Biochemist: The target is an MmcQ/YjbR family DNA-binding protein from Bacteroidales: MNIEDFRDYCLSMDGVTEKTPFGKFARRYDSILVFYVLDHMFCFVDMDDFTSVTVKSTPDEVDEIRMVHSSVSNPINRSLHHWIQLNLNGDISNSEIYTLVKRAYYIVKAKYTGKTK

The starting minibinder is: PLSDEEFIKEARREFKTDPLLRSFFEMFEGYTEEQIIEMALEKYKRNGRKGSVLEALYAVLLDFFDKFILHNQ

Folding the sequences together gives this model.
């Protein structure tokens, strides 16, 4: 899949917005595209180097997915235990990537539904 | 310049009122707000208590984020 197909999929989900929020801090972040639901991040990619997709998850699901797929990595920093990096050139199908993106959307939506403060 | 107590009070307010800060912090669920605030206070104090509370908070979070971006590339 290419970045345009991926972007279209994310934006097809109800209430999803996209921003490039980190370029104001440094030019090297200009290409980081972030997808939000209820104003909370659930997915991000590098538009200039579209080789992976990083999605919101849970520690239990991260462990389960890693047991099945060698192409799934944890971020190096343990502070991202609730995020999973999906390598696009690995053993994960496009269909499964889209499924995990949709799970990320619902994880965040469920977490923040009804929180207006 | 702000005292330690004034800095901490303002930093807690920023977490409640700045959506980008909140969303960015949420990426780093291995840390509490208080841990991030303490790291930011340390940066503020090392900088002679100059600059804003918000700038110090973002400096901490960007250090973490830069490691993820550089390593994942």
């Amino acid at each position: 899949m290419n970045i345009e197909d991926f972007r279209d999929y994310c934006l097809s989900m109800d209430g999803v917005t996209e921003k490039t929020p980190f370029g104001k801090f440094a030019r090297r972040y200009d290409s980081i595209l972030v997808f939000y639901v209820l104003d909370h991040m659930f997915c991000f990619v590098d538009m200039d180097d579209f080789t992976s997709v990083t999605v919101k998850s849970t520690p239990d699901e991260v462990d389960e997915i890693r047991m099945v797929h060698s192409s799934v990595s944890n971020p190096i920093n343990r502070s991202l235990h609730h995020w999973i990096q999906l390598n696009l050139n690995g053993d994960i199908s496009n269909s499964e990537i889209y499924t995990l993106v949709k799970r990320a959307y619902y994880i965040v939506k469920a977490k923040y539904t009804g929180k207006t403060k | 310049p702000l005292s330690d107590e004034e800095f901490i009070k303002e930093a807690r307010r920023e977490f409640k009122t700045d959506p980008l800060l909140r969303s960015f912090f949420e990426m780093f669920e291995g840390y509490t707000e208080e841990q991030i605030i303490e790291m930011a206070l340390e940066k503020y104090k090392r900088n002679g208590r100059k600059g804003s509370v918000l700038e110090a908070l973002y400096a901490v979070l960007l250090d973490f984020f830069d490691k993820f971006i550089l390593h994942n590339q």

Structural biologist: All structures and binding outcomes here are computed predictions, not measurements.

Biochemist: Evaluate D66W in the binder: better, worse, or equivalent?

Structural biologist: A far better predicted binder, and it becomes the incumbent. Asp66, in helix 4, forms a salt bridge with target Arg28 and a hydrogen bond to target Tyr29. Tryptophan gives up both but still lies against Tyr29, while new packing appears elsewhere on target Lys19, Phe22 and Phe25. This aromatic patch seems to prefer a broad ring to a charge.

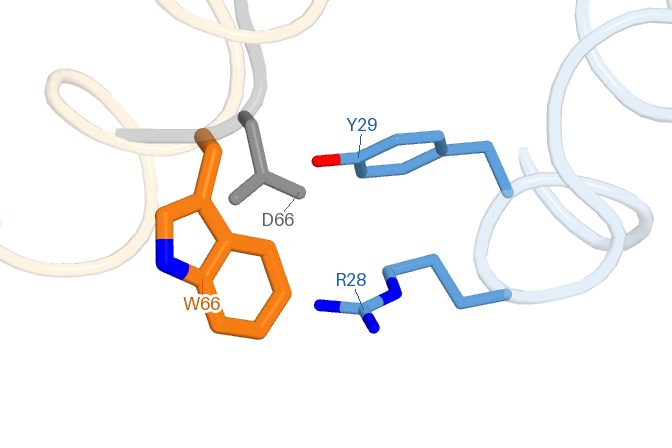
D66W beside target Arg28 and Tyr29, with the old side chain gray, the new one orange and target residues blue. Each close-up shows one of several predicted models, with close polar atoms joined by dashes; the text goes by what most predictions agree on, which may be fewer bonds.

Biochemist: Would W66D with H71G and N72S bind weaker than the incumbent, or stronger?

Structural biologist: Much weaker, by prediction. The salt bridge to target Arg28 returns, but Ser72 in the binder's tail loses asparagine's hydrogen bond to target Gln85. Position 71 only grazes target Ile76 either way. Removing the tryptophan probably matters, though the tail changes may contribute.

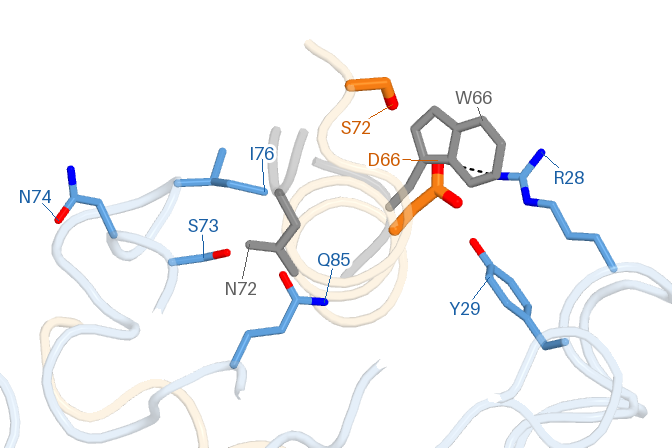
W66D and N72S with target Arg28, Tyr29 and Gln85.

Biochemist: Where does F28M with F65R stand?

Structural biologist: Far behind the incumbent in predicted binding, with no reliable pose. Binder Phe28, in a loop, just brushes target Leu80, whereas Phe65 in helix 4 nestles among target Phe22, Tyr29, Ile32 and Phe44. Burying a charge there is the likelier problem, but neither change is isolated.

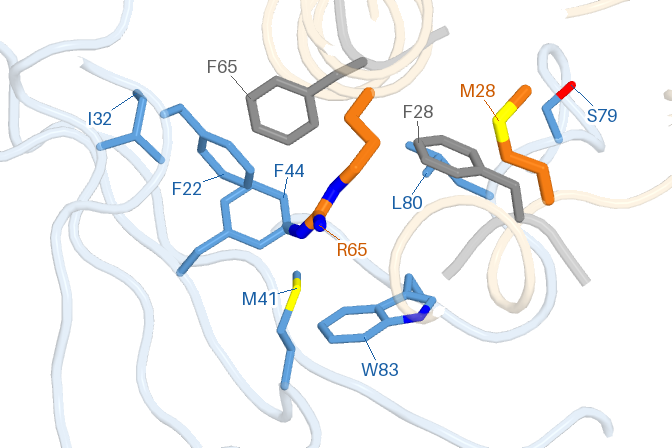
F65R and F28M with target Phe22, Ile32, Phe44 and Leu80.

Biochemist: Is M27F with N72H going to bind worse?

Structural biologist: Yes, far worse in the prediction. Binder Met27, in helix 2, rests against target Phe44 and Trp83, and binder Asn72 hydrogen-bonds to target Gln85. This design cannot be placed with confidence, so its new contacts are unknown.

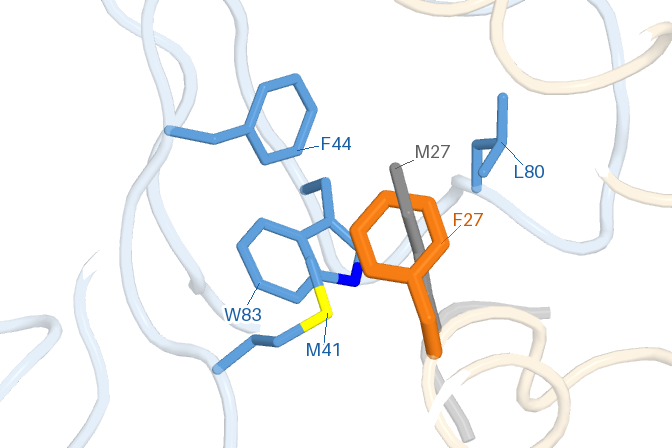
M27F with target Met41, Phe44 and Trp83.

Biochemist: What is the expected effect of F68Y with I69F?

Structural biologist: It is expected to enhance binding, and both helix 4 changes carry forward. Binder Tyr68 keeps target Leu80 and adds Asn77. Ile69 has no steady partner, but Phe69 reaches target Phe44, Thr54, Leu80 and Trp83. Filling that largely hydrophobic pocket plausibly helps, although the credit belongs to the pair.

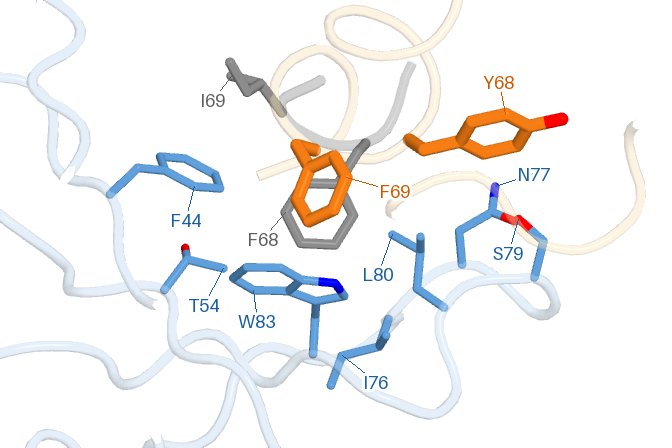
I69F and F68Y with target Phe44, Thr54, Asn77, Leu80 and Trp83.

Biochemist: Evaluate A59G: better, worse, or equivalent?

Structural biologist: About equivalent, as modelled, so the incumbent stays. Neither alanine nor glycine at this helix 4 position makes lasting contact with the target.

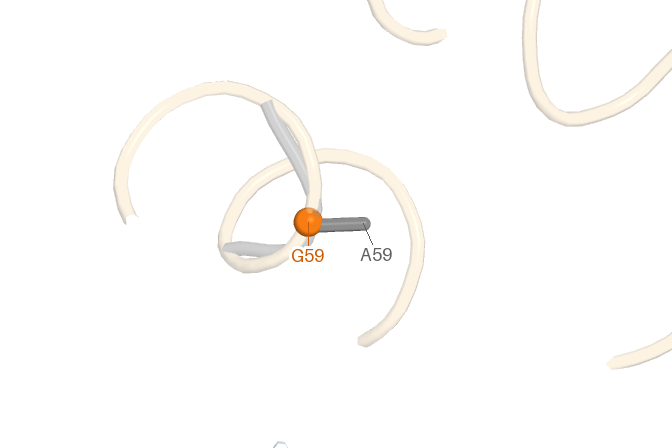
A59G, with no target residue near enough to draw.

Biochemist: Would S23A, G30D and E38Q together bind weaker or stronger?

Structural biologist: Stronger, the prediction says, making this the incumbent. In helix 2, Ser23 touches target His40 and hydrogen-bonds to the backbone of target Met41; alanine instead packs against Tyr36 and Met41, a setting suited to a methyl group. Binder Asp30 gains a loop contact with target Ser79, while position 38 in helix 3 has no steady partner. Their contributions are not separated here.

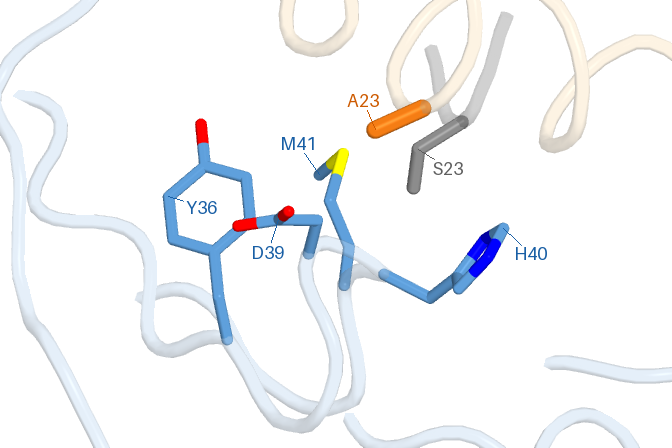
S23A with target Tyr36, His40 and Met41.

Biochemist: Where does Y58W with Y68E stand?

Structural biologist: Far behind in predicted binding. Binder Trp58 retains tyrosine's contacts with target Phe22 and Phe25. Glu68 retains target Asn77 and Leu80, even adding a hydrogen bond to Asn77. However, helix 2 loses its packing on target Lys19 and Tyr36. The bulkier ring may shift the binder, or a charge may sit poorly beside leucine.

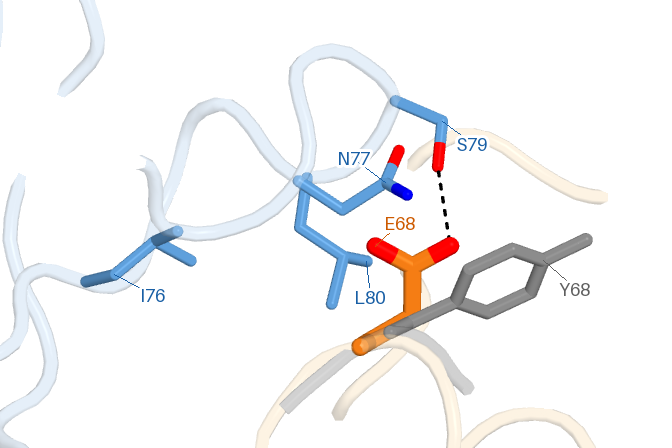
Y68E with target Asn77 and Leu80.

Biochemist: Is M27F alone going to bind worse?

Structural biologist: Yes, far worse, as computed. Like methionine, the ring touches target Met41, Phe44 and Trp83, and it adds a backbone hydrogen bond to Trp83. But binder Glu29 trades its hydrogen bond to target His82 for a salt bridge with Lys56, and binder Phe69 loses target Pro75. I infer that flexible methionine fits this pocket better than a rigid ring.

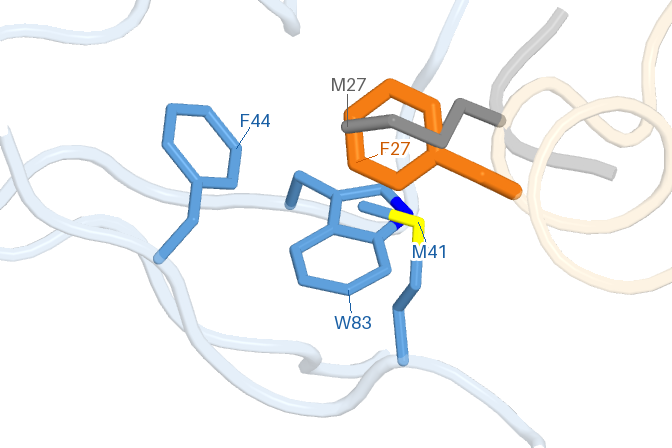
M27F with target Met41, Phe44 and Trp83.

Biochemist: What effect should I expect from D30G?

Structural biologist: Essentially none is expected, and Asp30 stays. Glycine drops the loop's contact with target Ser79, and some packing shifts elsewhere. That suggests the earlier gain owes more to S23A or E38Q.

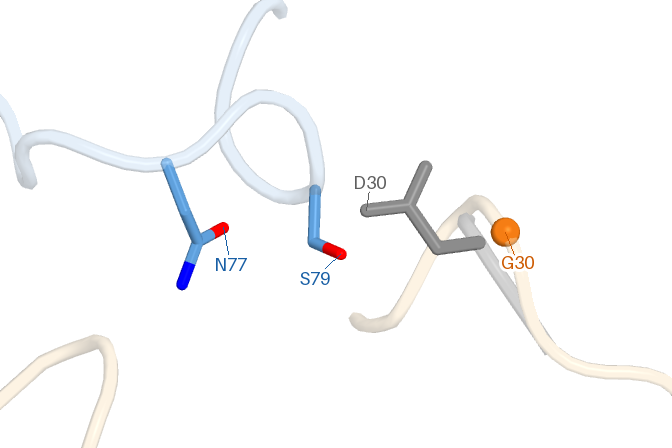
D30G with target Asn77 and Ser79.

Biochemist: Evaluate A23G, F24L and E29N together.

Structural biologist: A far worse predicted binder. Gly23 loses alanine's packing on target Tyr36 and Met41, and may loosen helix 2. Leu24 still meets target Phe22. In the loop, Asn29 keeps the hydrogen bond to target His82 and adds a backbone one to Ser79, but no longer packs against the histidine. Any of these changes could be responsible.

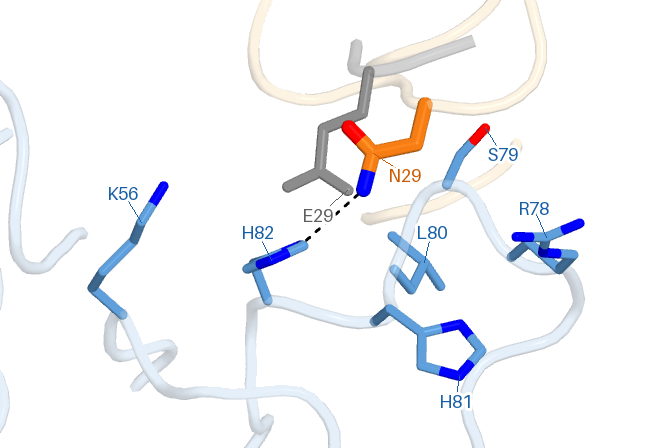
E29N with target Ser79 and His82.

Biochemist: Would L20I with E26D bind weaker or stronger?

Structural biologist: Much weaker, by prediction. In helix 2, Leu20 lies against target Lys19 and Tyr36, while isoleucine merely skims Lys24. Binder Glu26 hydrogen-bonds to target His40 and Tyr112; the shorter aspartate touches both but bonds only to His40. Branching or reach apparently matters even in conservative changes.

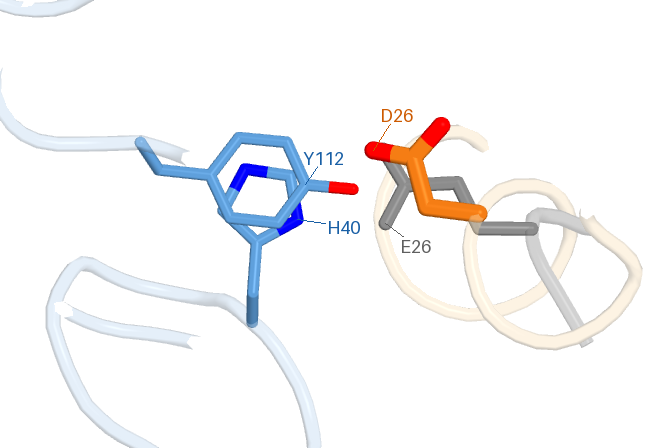
E26D with target His40 and Tyr112.

Biochemist: Where does L62I stand?

Structural biologist: Far behind the incumbent, as modelled. Leu62 in helix 4 spans target Phe22, Phe25 and Tyr29. Isoleucine loses Phe22, and helix 2 loses target Lys19 and Tyr36. Salt bridges from binder Glu29 to target Lys56 and Lys111 appear without rescuing it. Branching nearer the backbone may alter how the whole binder seats.

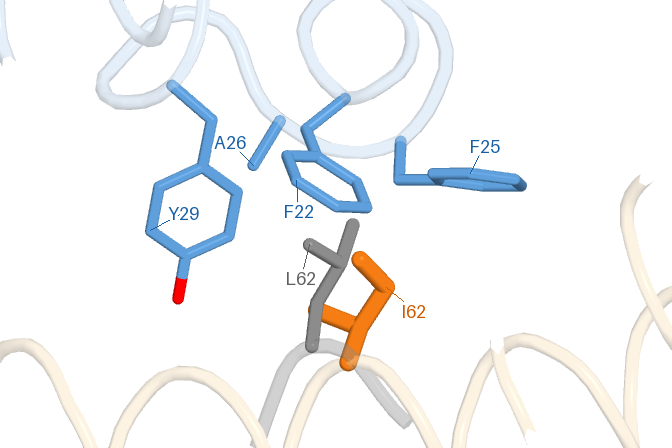
L62I with target Phe22, Phe25 and Tyr29.

Biochemist: Is E26R going to bind worse?

Structural biologist: Yes, the prediction is far worse, with no dependable bound arrangement. Binder Glu26 can accept hydrogen bonds from target His40 and Tyr112. Arginine is longer, positive and a donor, so it probably cannot fill that role.

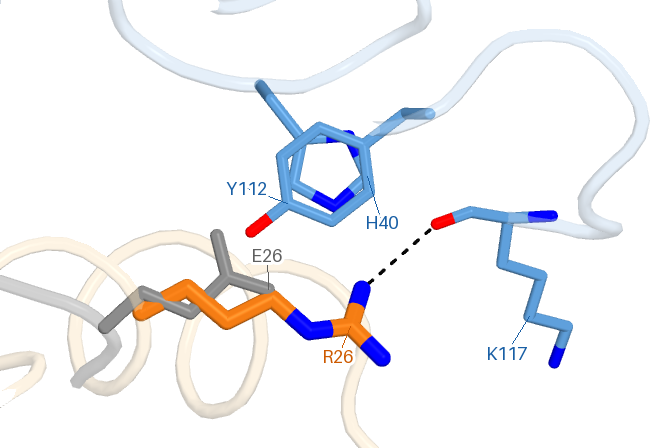
E26R with target His40, Tyr112 and Lys117.

Biochemist: What is the expected effect of E26D, F28S and E29S?

Structural biologist: They are expected to diminish binding greatly, and the pose becomes uncertain. In the incumbent, these positions meet target His40 and Tyr112, Leu80 faintly, and His82, respectively. Shortening them all may leave those partners out of reach.

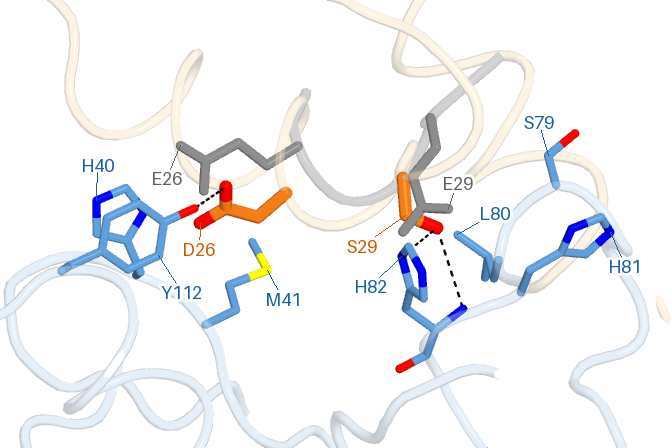
E29S and E26D with target His40, His82 and Tyr112.

Biochemist: Evaluate E29K: better, worse, or equivalent?

Structural biologist: A far worse predicted binder, with no trustworthy placement. Binder Glu29 packs against target His82 and hydrogen-bonds to it. Lysine may forfeit that pairing, and it brings positive charge near target Lys56.

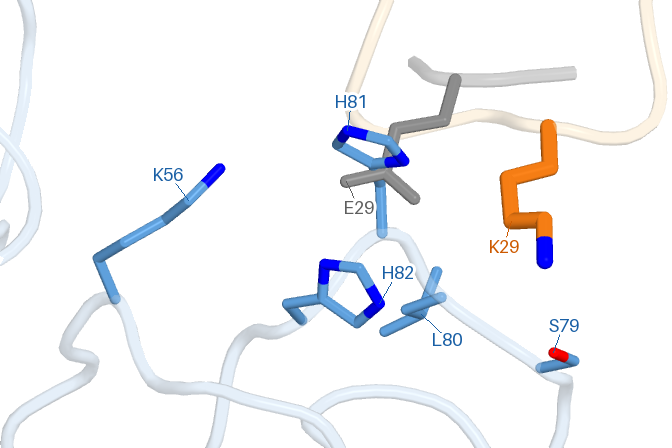
E29K with target Lys56 and His82.

Biochemist: Would L20E with A23S bind weaker or stronger?

Structural biologist: Weaker, as computed. Binder Glu20 forms a salt bridge with target Lys19, and Ser23 regains target His40 and the backbone of Met41. Neither retains the packing on target Tyr36, and the polar gains seem not to repay that loss.

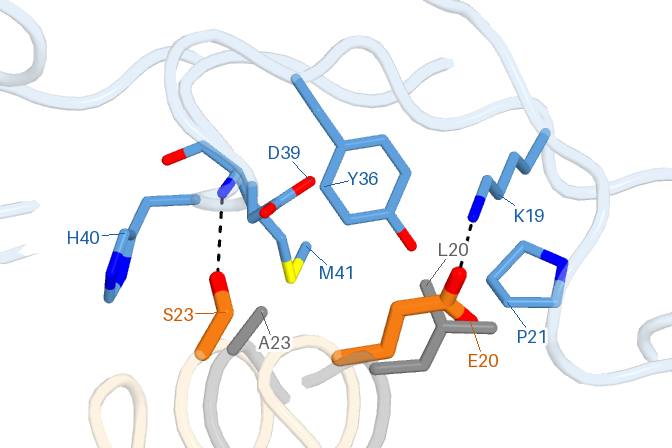
A23S and L20E with target Lys19, Tyr36, His40 and Met41.

Biochemist: Where does E29V stand?

Structural biologist: Far behind in predicted binding, without a convincing pose. Valine's side chain cannot hydrogen-bond to target His82. Since neutral valine and positive lysine both fare badly, losing glutamate is a likelier explanation than repulsion alone.

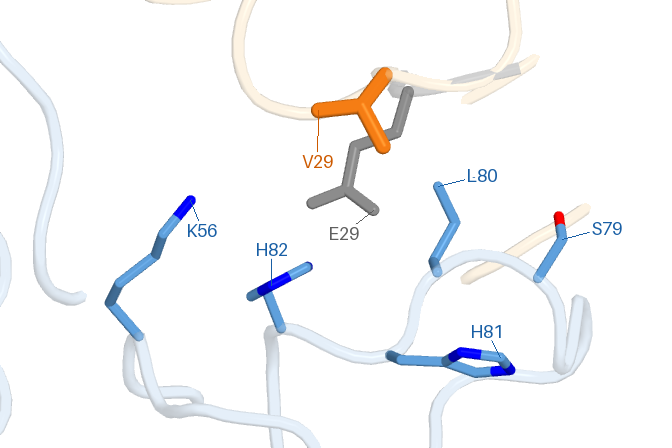
E29V laid onto the earlier design's pose, with target Lys56 and His82.

Biochemist: Which design comes out best overall?

Structural biologist: The one carrying S23A, G30D, E38Q, D66W, F68Y and I69F. It has a confidently modelled interface and is predicted to bind far better than the start: PLSDEEFIKEARREFKTDPLLRAFFEMFEDYTEEQIIQMALEKYKRNGRKGSVLEALYAVLLDFFWKYFLHNQ

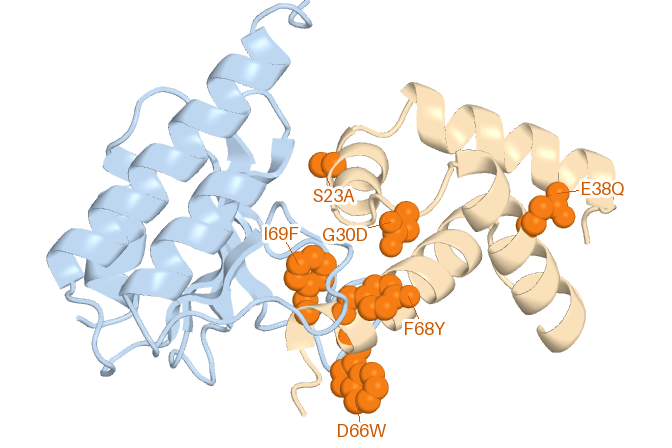
The final complex, target pale blue and binder pale orange, with side chains that differ from the start as orange spheres.

Biochemist: So what does this target want from a binder?

Structural biologist: The predictions favor a hydrophobic, aromatic face on helix 4. Binder Tyr58, Leu62, Phe65 and Trp66 cover target Phe22, Phe25 and Tyr29, while binder Tyr68 and Phe69 extend that face toward target Leu80 and Trp83. On helix 2, they favor Leu20 and small Ala23 against target Tyr36, and flexible Met27 against target Met41, Phe44 and Trp83. Glutamates supply the polar anchors, at 26 for target His40 and Tyr112 and at 29 for target His82.

Binder positions 30 and 59 tolerate glycine. The predictions argue against replacing either glutamate, or putting phenylalanine at 27 or isoleucine at 62. Less certainly, because other changes accompany them, they disfavor charges at 20, 65 and 68. An added salt bridge does not appear to make up for lost packing here.